# Fitting a nanobody to the strands and helix of a DUF6894 protein

The target, a DUF6894 domain-containing protein from Bosea, posed a problem of mixed chemistry. Its strands and helix interspersed hydrophobic side chains with serines and charged residues, so a binder had to cover nonpolar surface while replacing the hydrogen bonds that polar groups made with water.

Target sequence: MPKFRVTSNDPQGSSRQSIDYPSEQAASDDAQRSLADMAKDALPDGKRAHFKVRVEDQAGEEVYCGSLDFQGHGREKREGRDTTES

Starting nanobody (VHH): QVQLVESGGGLVQPGGSLRLSCAASGFPRNQFRRYVMGWFRQAPGQGLEAVAAILAFFHATYYADSVKGRFTISRDNSKNTLYLQMNSLRAEDTAVYYCAALEDPTNFDPSDADYWGQGTLVTVSS

Folding the sequences together gives this model.
Amino acid sequence: MPKFRVTSNDPQGSSRQSIDYPSEQAASDDAQRSLADMAKDALPDGKRAHFKVRVEDQAGEEVYCGSLDFQGHGREKREGRDTTES
Amino acid sequence: QVQLVESGGGLVQPGGSLRLSCAASGFPRNQFRRYVMGWFRQAPGQGLEAVAAILAFFHATYYADSVKGRFTISRDNSKNTLYLQMNSLRAEDTAVYYCAALEDPTNFDPSDADYWGQGTLVTVSS
Repeated sequence: MPKFRVTSNDPQGSSRQSIDYPSEQAASDDAQRSLADMAKDALPDGKRAHFKVRVEDQAGEEVYCGSLDFQGHGREKREGRDTTES
Repeated sequence: QVQLVESGGGLVQPGGSLRLSCAASGFPRNQFRRYVMGWFRQAPGQGLEAVAAILAFFHATYYADSVKGRFTISRDNSKNTLYLQMNSLRAEDTAVYYCAALEDPTNFDPSDADYWGQGTLVTVSS
């Protein structure tokens, strides 16, 4: 089976691993699933977070790259119906 | 400190099944998921052999040819636990099975492991 270089990034850091997949599609599919799983495991902390995965073949050519950008906010505070605080 | 504790070993007849577990503790918050986790085994009088491994984020797996189709590795990052389901066991599967954590291996070689469990004995005998 062909070997691929797989890289992942989340707010806690990065990881780089090499593993055999039966195809480029299998590697790309697993990277996509892993991207979603990283976000699921790292959230919720109520903060903005960025997640990235990258798959390269043995020649160093990128065969897949995916990212997720999470940002959210809760209800904005109101004090006497004033919303102008910084 | 990081600790890996295996369980689930024992005596089983040929053709039987066992499920090994490896409980990890002492990892900093959310760091277990960053390790490639693997199972290694050592039969009496022999060196360590890589049995199976599962990547940190990509969930891709490796199996030694001798166990493909019979063994299944899995992990639960929410419980910091690694599993090995062993089906259709054979006498040659008799060994001490070790759980290992590998931060950034290029191969699944014993020298790449950062942490080891104490081992659990699996005996396949009539």

All structures and binding effects were computed, not measured, and could be mistaken. Residues are numbered sequentially along each chain, not by an antibody scheme. In each trial, a script made swaps in the binding loops (CDRs) of the baseline, the best design so far. Swaps were carried forward only where stated.

## 1. Ala60 to Asp, Pro105 to Leu

In the variant with Ala60 to Asp in CDR2 and Pro105 to Leu in CDR3, predicted binding was weaker than in the starting design. Neither binder could be placed reliably on the target, so contacts offered no explanation.

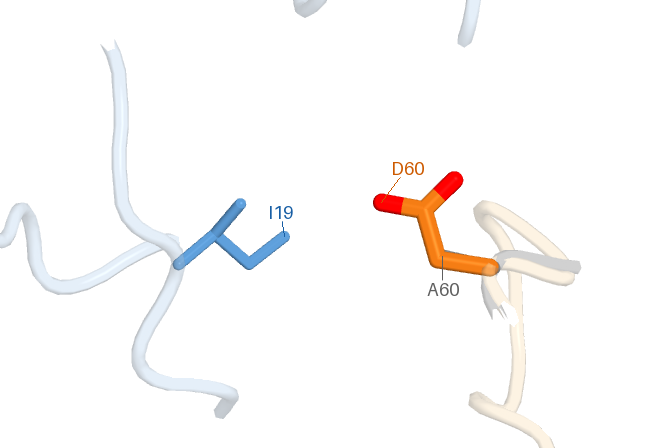
Ala60 to Asp near target Ile19, with the old binder laid onto the new pose (old side chain gray, new orange, target blue). In every panel, a dashed line is a polar contact in that particular model; the text follows the consensus of the predictions, so the two can differ.

## 2. Arg34 to His, Leu55 to Asp, Phe58 to Leu

With these swaps in CDR1 and CDR2, the modelled binder appeared to bind less tightly. They made the loops more negative and removed a phenyl ring, but the binding arrangement remained uncertain, as did the cause.

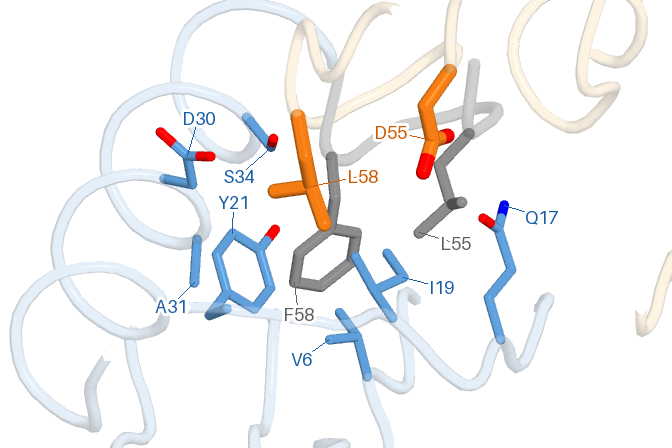
Phe58 to Leu and Leu55 to Asp near target Val6, Gln17 and Ile19.

## 3. Asn30 to Leu, Leu55 to Pro, Pro105 to Tyr, Thr106 to Asp

Following these swaps, the binder was predicted to bind far more strongly, and it became the baseline. A defined complex emerged, with binder Leu30 against target Gln12 and binder Pro55 against target Ile19. In CDR3, Tyr105 rested on target Gln17 and paired backbones with target Ser18, while Asp106 formed a salt bridge to target Arg5 and a hydrogen bond to Ser18.

Proline lacks a backbone NH, so replacing it at 105 may have helped the loop pair with the target strand, although no swap was tested alone.

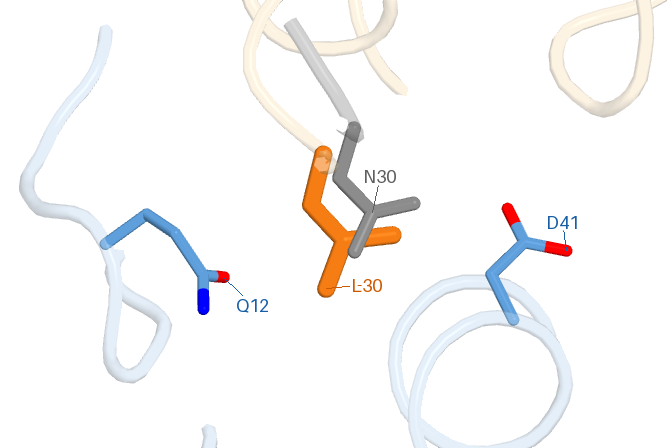
Asn30 to Leu beside target Gln12 and Asp41.

## 4. Ala56 to Gly, Phe57 to Ala, Asp104 to Asn

Status of these swaps: predicted affinity fell far below the baseline. Gly56 lost a backbone hydrogen bond to target Gln17. Ala57 kept its backbone bond to target Ser34 but gave up packing against Ser8 and Met38. Uncovering that methionine plausibly cost more than Asn104 gained by bonding to the target Arg16 backbone.

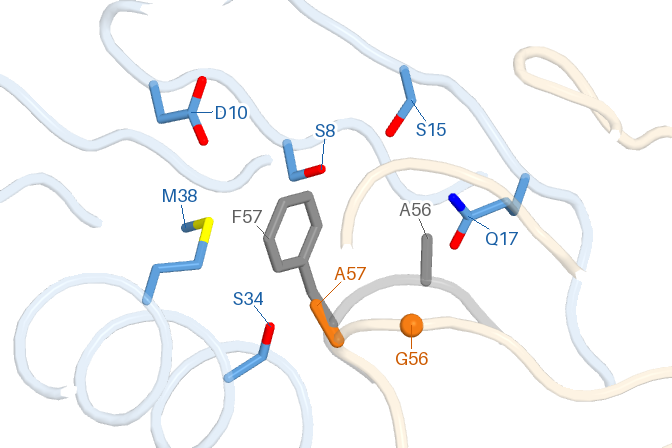
Phe57 to Ala and Ala56 to Gly near target Ser8, Gln17 and Met38.

## 5. Ala56 to Gly, Phe57 to Val

In this CDR2 variant, the computed bond with the target was weaker than in the baseline. Val57 still reached target Ser8 and Met38 and added packing against Ser34, while Gly56 only grazed target Gln17. With gains offsetting losses, the contacts did not clearly explain the decline.

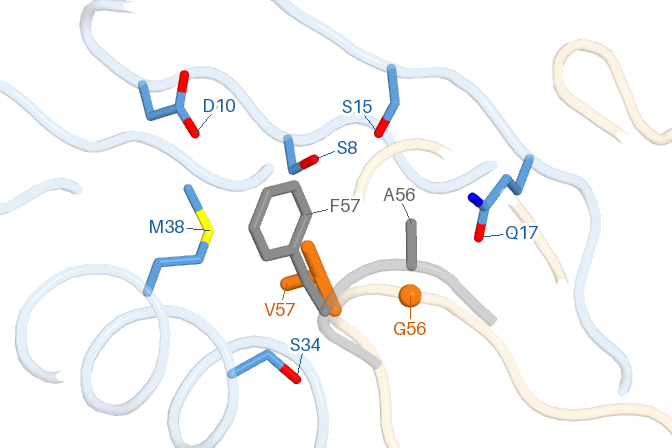
Phe57 to Val and Ala56 to Gly near target Gln17, Ser34 and Met38.

## 6. Gln31 to Phe, Arg33 to Thr, His59 to Phe

With these swaps, the binder was expected to bind far less tightly, and its placement became uncertain. Binder Arg33 had formed salt bridges to target Asp10 and Asp41, and binder His59 had hydrogen-bonded to Asp30, Arg33 and Asp37 on the target helix. Threonine has no charge and phenylalanine no polar side-chain atoms, so either loss could have mattered.

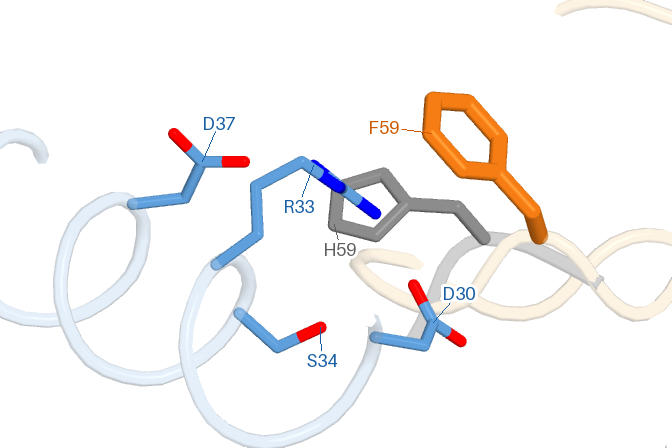
His59 to Phe beside target Asp30, Arg33, Ser34 and Asp37.

## 7. Arg34 to Leu, Phe57 to Ile, Glu103 to Lys

Following these swaps, the binder bound more strongly in the prediction, and all three were kept. Leu34 retained only the arginine's contact with target Gly13. Ile57 preserved the packing against target Ser8 and Met38, suggesting that a ring was unnecessary there.

Lys103 gained a hydrogen bond to the target Ser14 backbone, whereas glutamate had merely brushed target Arg16. Binder Phe58 also extended its packing to target Thr7 and Ser8. Any of these changes could have contributed.

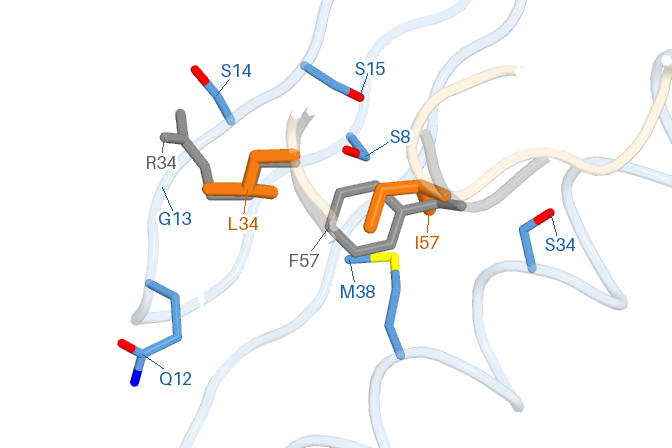
Arg34 to Leu and Phe57 to Ile near target Ser8, Gly13 and Met38.

## 8. Arg33 to Glu, Phe58 to Met

Status of this pair: computed affinity diminished versus the baseline. Glu33 lost the salt bridge to target Asp10, as expected of a charge reversal. Phe58 had nestled between the target's strands and helix, and Met58 kept Val6, Ile19 and Ala31 there but lost Thr7, Ser8, Ser34 and Val53. A flexible chain probably filled that space less well than a ring.

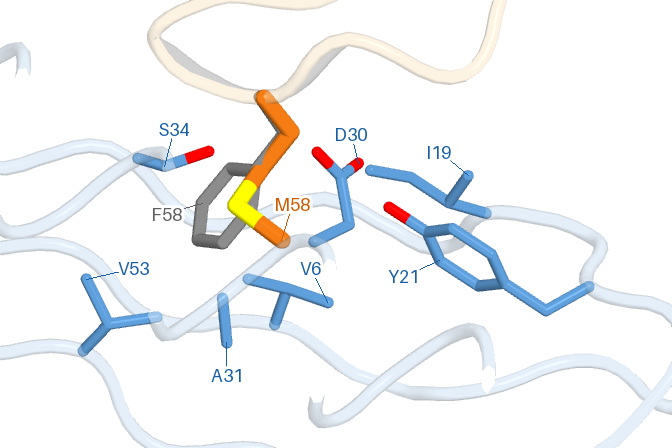
Phe58 to Met among target Val6, Ile19, Ala31 and Val53.

## 9. Leu30 to Ile, Ala60 to Val

In this variant, predicted binding was far weaker than in the baseline. Ile30 still met target Gln12, and Val60 touched target Ile19 as well as Tyr21. Binder Asp106 lost its hydrogen bond to target Ser18, but these modest changes did not explain so large a drop.

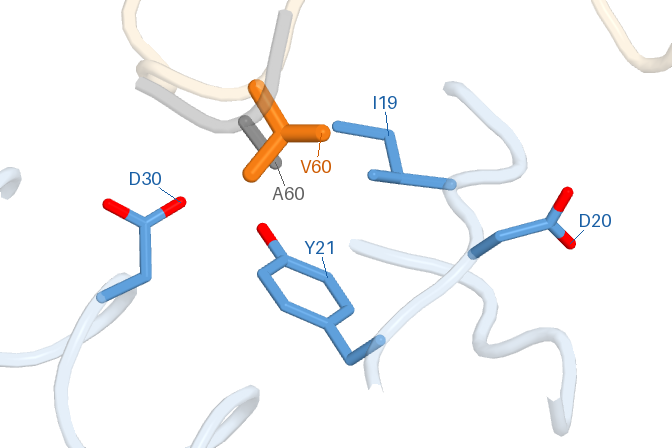
Ala60 to Val beside target Ile19 and Tyr21.

## 10. Ala56 to Gly, Ala60 to Tyr

With these swaps, the modelled binder appeared to bind more tightly, and both entered the baseline. Ala60 had touched only target Tyr21, whereas Tyr60 also covered Pro22 and Asp30. In CDR1, Leu30 gained target Ala42 and Arg33 engaged target Met38.

Gly56 again lost the bond to target Gln17. Since glycine had also appeared in two variants predicted to be weaker, the broad tyrosine ring was the likelier source of the gain.

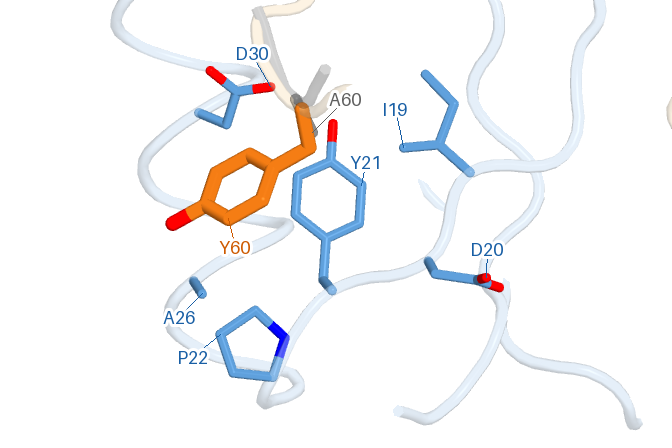
Ala60 to Tyr beside target Tyr21, Pro22 and Asp30.

## 11. Leu30 to Gly, Leu34 to Ser, Ile57 to Val, Tyr60 to Ala

Following these swaps, the binder was predicted to bind far more weakly. Val57 kept its contacts and Ser34 found the target Ser14 backbone, but Gly30 surrendered packing against target Gln12 and Ala42, and Ala60 fell short of target Pro22 and Asp30. Binder Arg33 also released target Met38 and Asp41. Shrinking several side chains together probably removed too much buried surface.

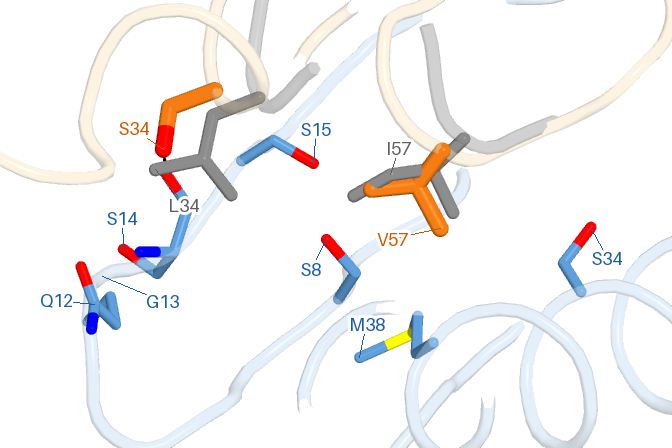
Leu34 to Ser and Ile57 to Val near target Gly13, Ser14 and Met38.

## 12. Gln31 to Tyr, His59 to Glu, Asp104 to Tyr

Status of these swaps: predicted affinity diminished sharply, and no reliable complex remained. Gln31 and Asp104 had bonded to the target backbone at Gln12 and Arg16, respectively. Glu59 put a negative charge where histidine had bonded to target Asp30 and Asp37, making repulsion one plausible cause.

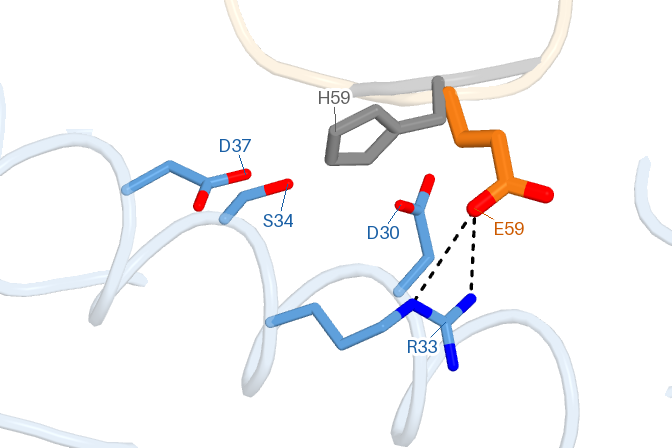
His59 to Glu beside target Asp30, Ser34 and Asp37.

## 13. Phe58 to Asn, Leu102 to Ile

In this variant, computed binding was far weaker than in the baseline, with no dependable placement. Leu102 in CDR3 had scarcely reached target Gln17, so suspicion fell on position 58. A small polar amide seemed a poor partner for target Val6, Ile19, Ala31 and Val53.

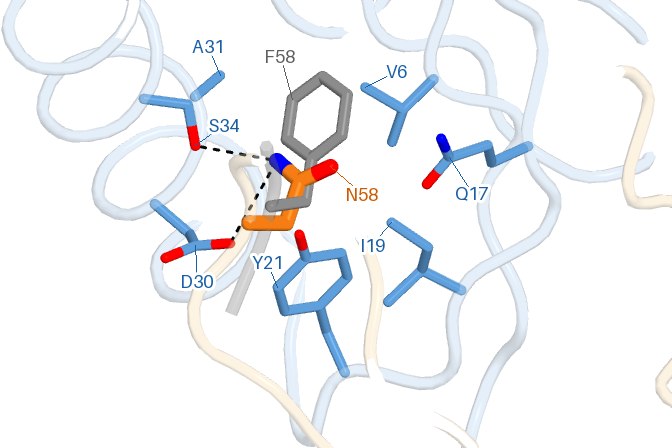
Phe58 to Asn among target Val6, Ile19 and Ala31.

## 14. Arg29 to Phe, Leu30 to Tyr, Arg33 to Tyr, Asn107 to Asp

With these swaps, the binder was expected to bind much less tightly. Tyr33 hydrogen-bonded to target Asp10 but could not reproduce the salt bridges to Asp10 and Asp41, and Tyr30 lost the leucine's packing. A new salt bridge from Asp107 to target Lys3 apparently did not compensate for the CDR1 losses.

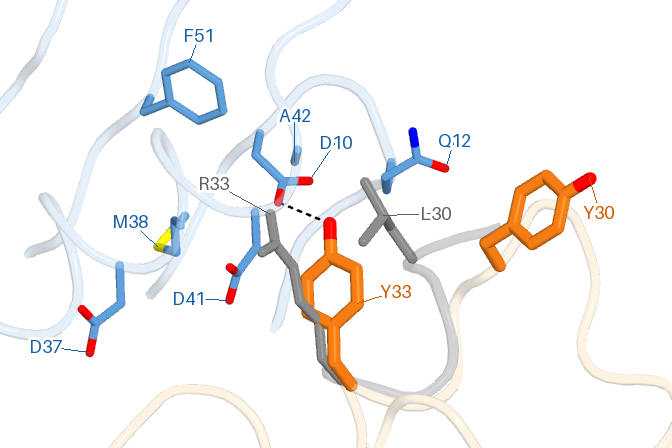
Arg33 to Tyr and Leu30 to Tyr near target Asp10, Gln12 and Asp41.

## 15. Asp104 to Asn, Tyr105 to Ser

Following these CDR3 swaps, the modelled binder bound more weakly. Asn104 kept the hydrogen bond to the target Arg16 backbone. Ser105 still paired with Arg16, but lost its bonds to target Ser18 and its packing against Gln17 and Ser18. The tyrosine ring may have helped hold the loop along the strand.

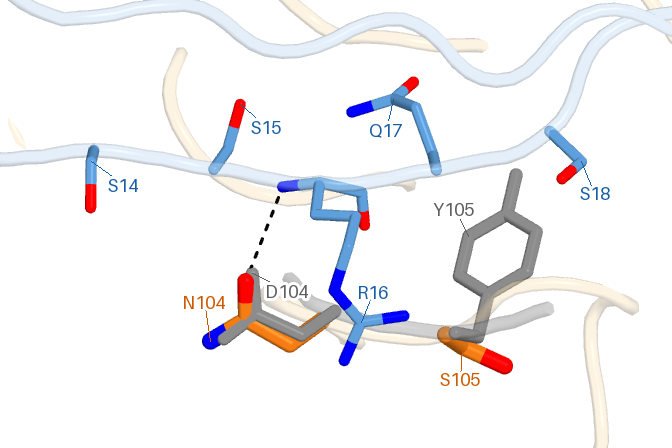
Tyr105 to Ser and Asp104 to Asn along target Arg16, Gln17 and Ser18.

## 16. Tyr60 to Ala, Lys103 to Glu, Asp104 to Asn

Status of these swaps: computed affinity dropped far below the baseline. Ala60 retained only target Tyr21. Lys103 had packed against target Ser15 and made backbone bonds to Arg16 and Gln17, but Glu103 and Asn104 hardly met that strand. Reduced CDR2 coverage and a looser CDR3 probably added up.

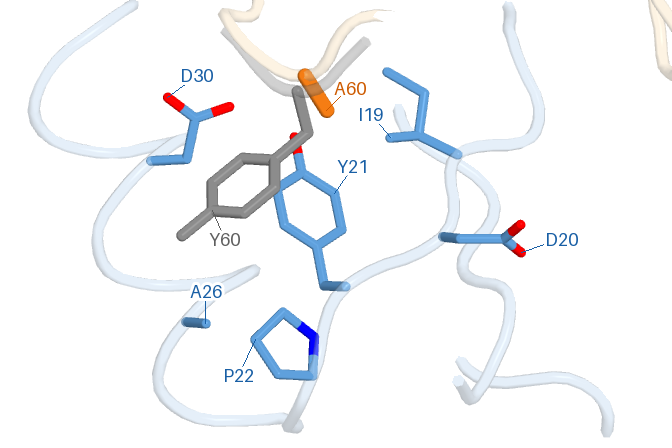
Tyr60 to Ala beside target Tyr21, Pro22 and Asp30.

## 17. Leu30 to Ser, Tyr35 to Leu, Ile57 to Leu, His59 to Asp

In this variant, the predicted bond with the target was far weaker, and the complex became ill defined. Asp59, like glutamate earlier, may have been repelled by target Asp30 and Asp37. The swaps also altered the packing residues Leu30 and Ile57, so the cause was not isolated.

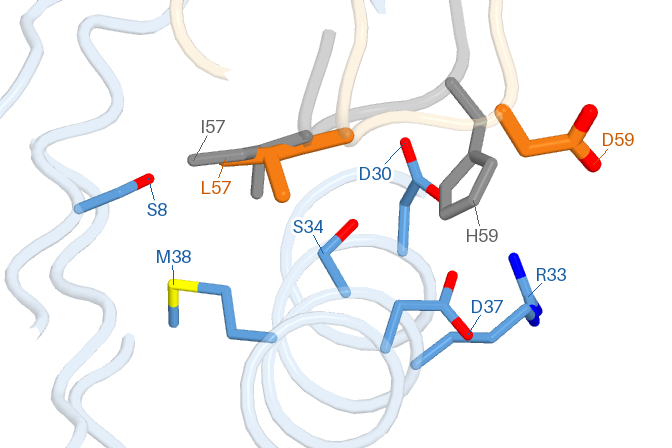
His59 to Asp and Ile57 to Leu near target Asp30, Asp37 and Met38.

## 18. Arg29 to Leu, Phe58 to Trp, Tyr60 to Asn, Lys103 to Ala

With these swaps, the modelled binder appeared to bind far less tightly. Trp58 touched the same target residues as phenylalanine, leaving its effect unclear. Asn60 traded target Pro22 and Asp30 for Ile19 and the Asp20 backbone. Ala103 lost its hold on the target strand, and binder Asp106 lost a salt bridge to target Arg16, again suggesting a loosened CDR3.

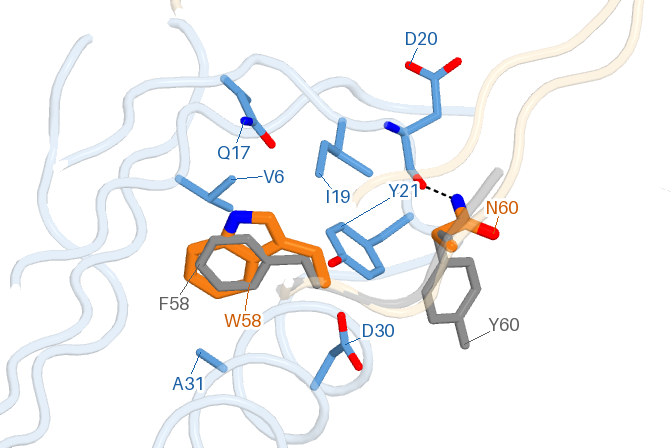
Phe58 to Trp and Tyr60 to Asn near target Val6, Ile19, Asp20 and Tyr21.

## The resulting design

The best design came from trial 10 and combined the swaps of trials 3, 7 and 10. It had a confidently modelled interface and was predicted to bind far more strongly than the start.

Final sequence: QVQLVESGGGLVQPGGSLRLSCAASGFPRLQFRLYVMGWFRQAPGQGLEAVAAIPGIFHYTYYADSVKGRFTISRDNSKNTLYLQMNSLRAEDTAVYYCAALKDYDNFDPSDADYWGQGTLVTVSS

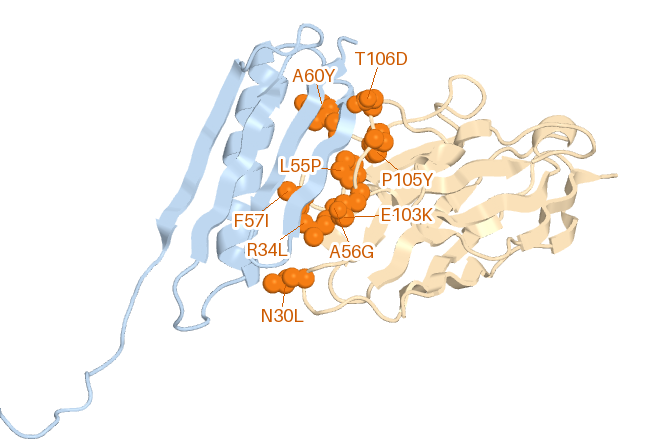
The final complex, with the target pale blue, the binder pale orange and side chains that differ from the start as orange spheres.

## What the target wanted from a binder

In CDR2, the predictions favored hydrophobic packing: Pro55 on target Ile19, Ile57 on target Met38, the Phe58 ring between strands and helix, and a broad Tyr60 over target Tyr21 and Pro22. Among these, polar His59 supplied hydrogen bonds to the helix's aspartates.

In CDR1, they favored Leu30 against target Gln12 and Ala42, and a positive Arg33 bridging target Asp10 and Asp41. In CDR3, they favored Lys103, Asp104 and Tyr105 bonded along the target strand's backbone, with acidic Asp106 facing target Arg5 and Arg16.

They disfavored acids or phenylalanine at binder position 59, loss of the positive charge at 33, loss of the ring at 58, and smaller side chains at 57, 60 or 105. Because every trial combined swaps, these preferences for individual positions remained inferences.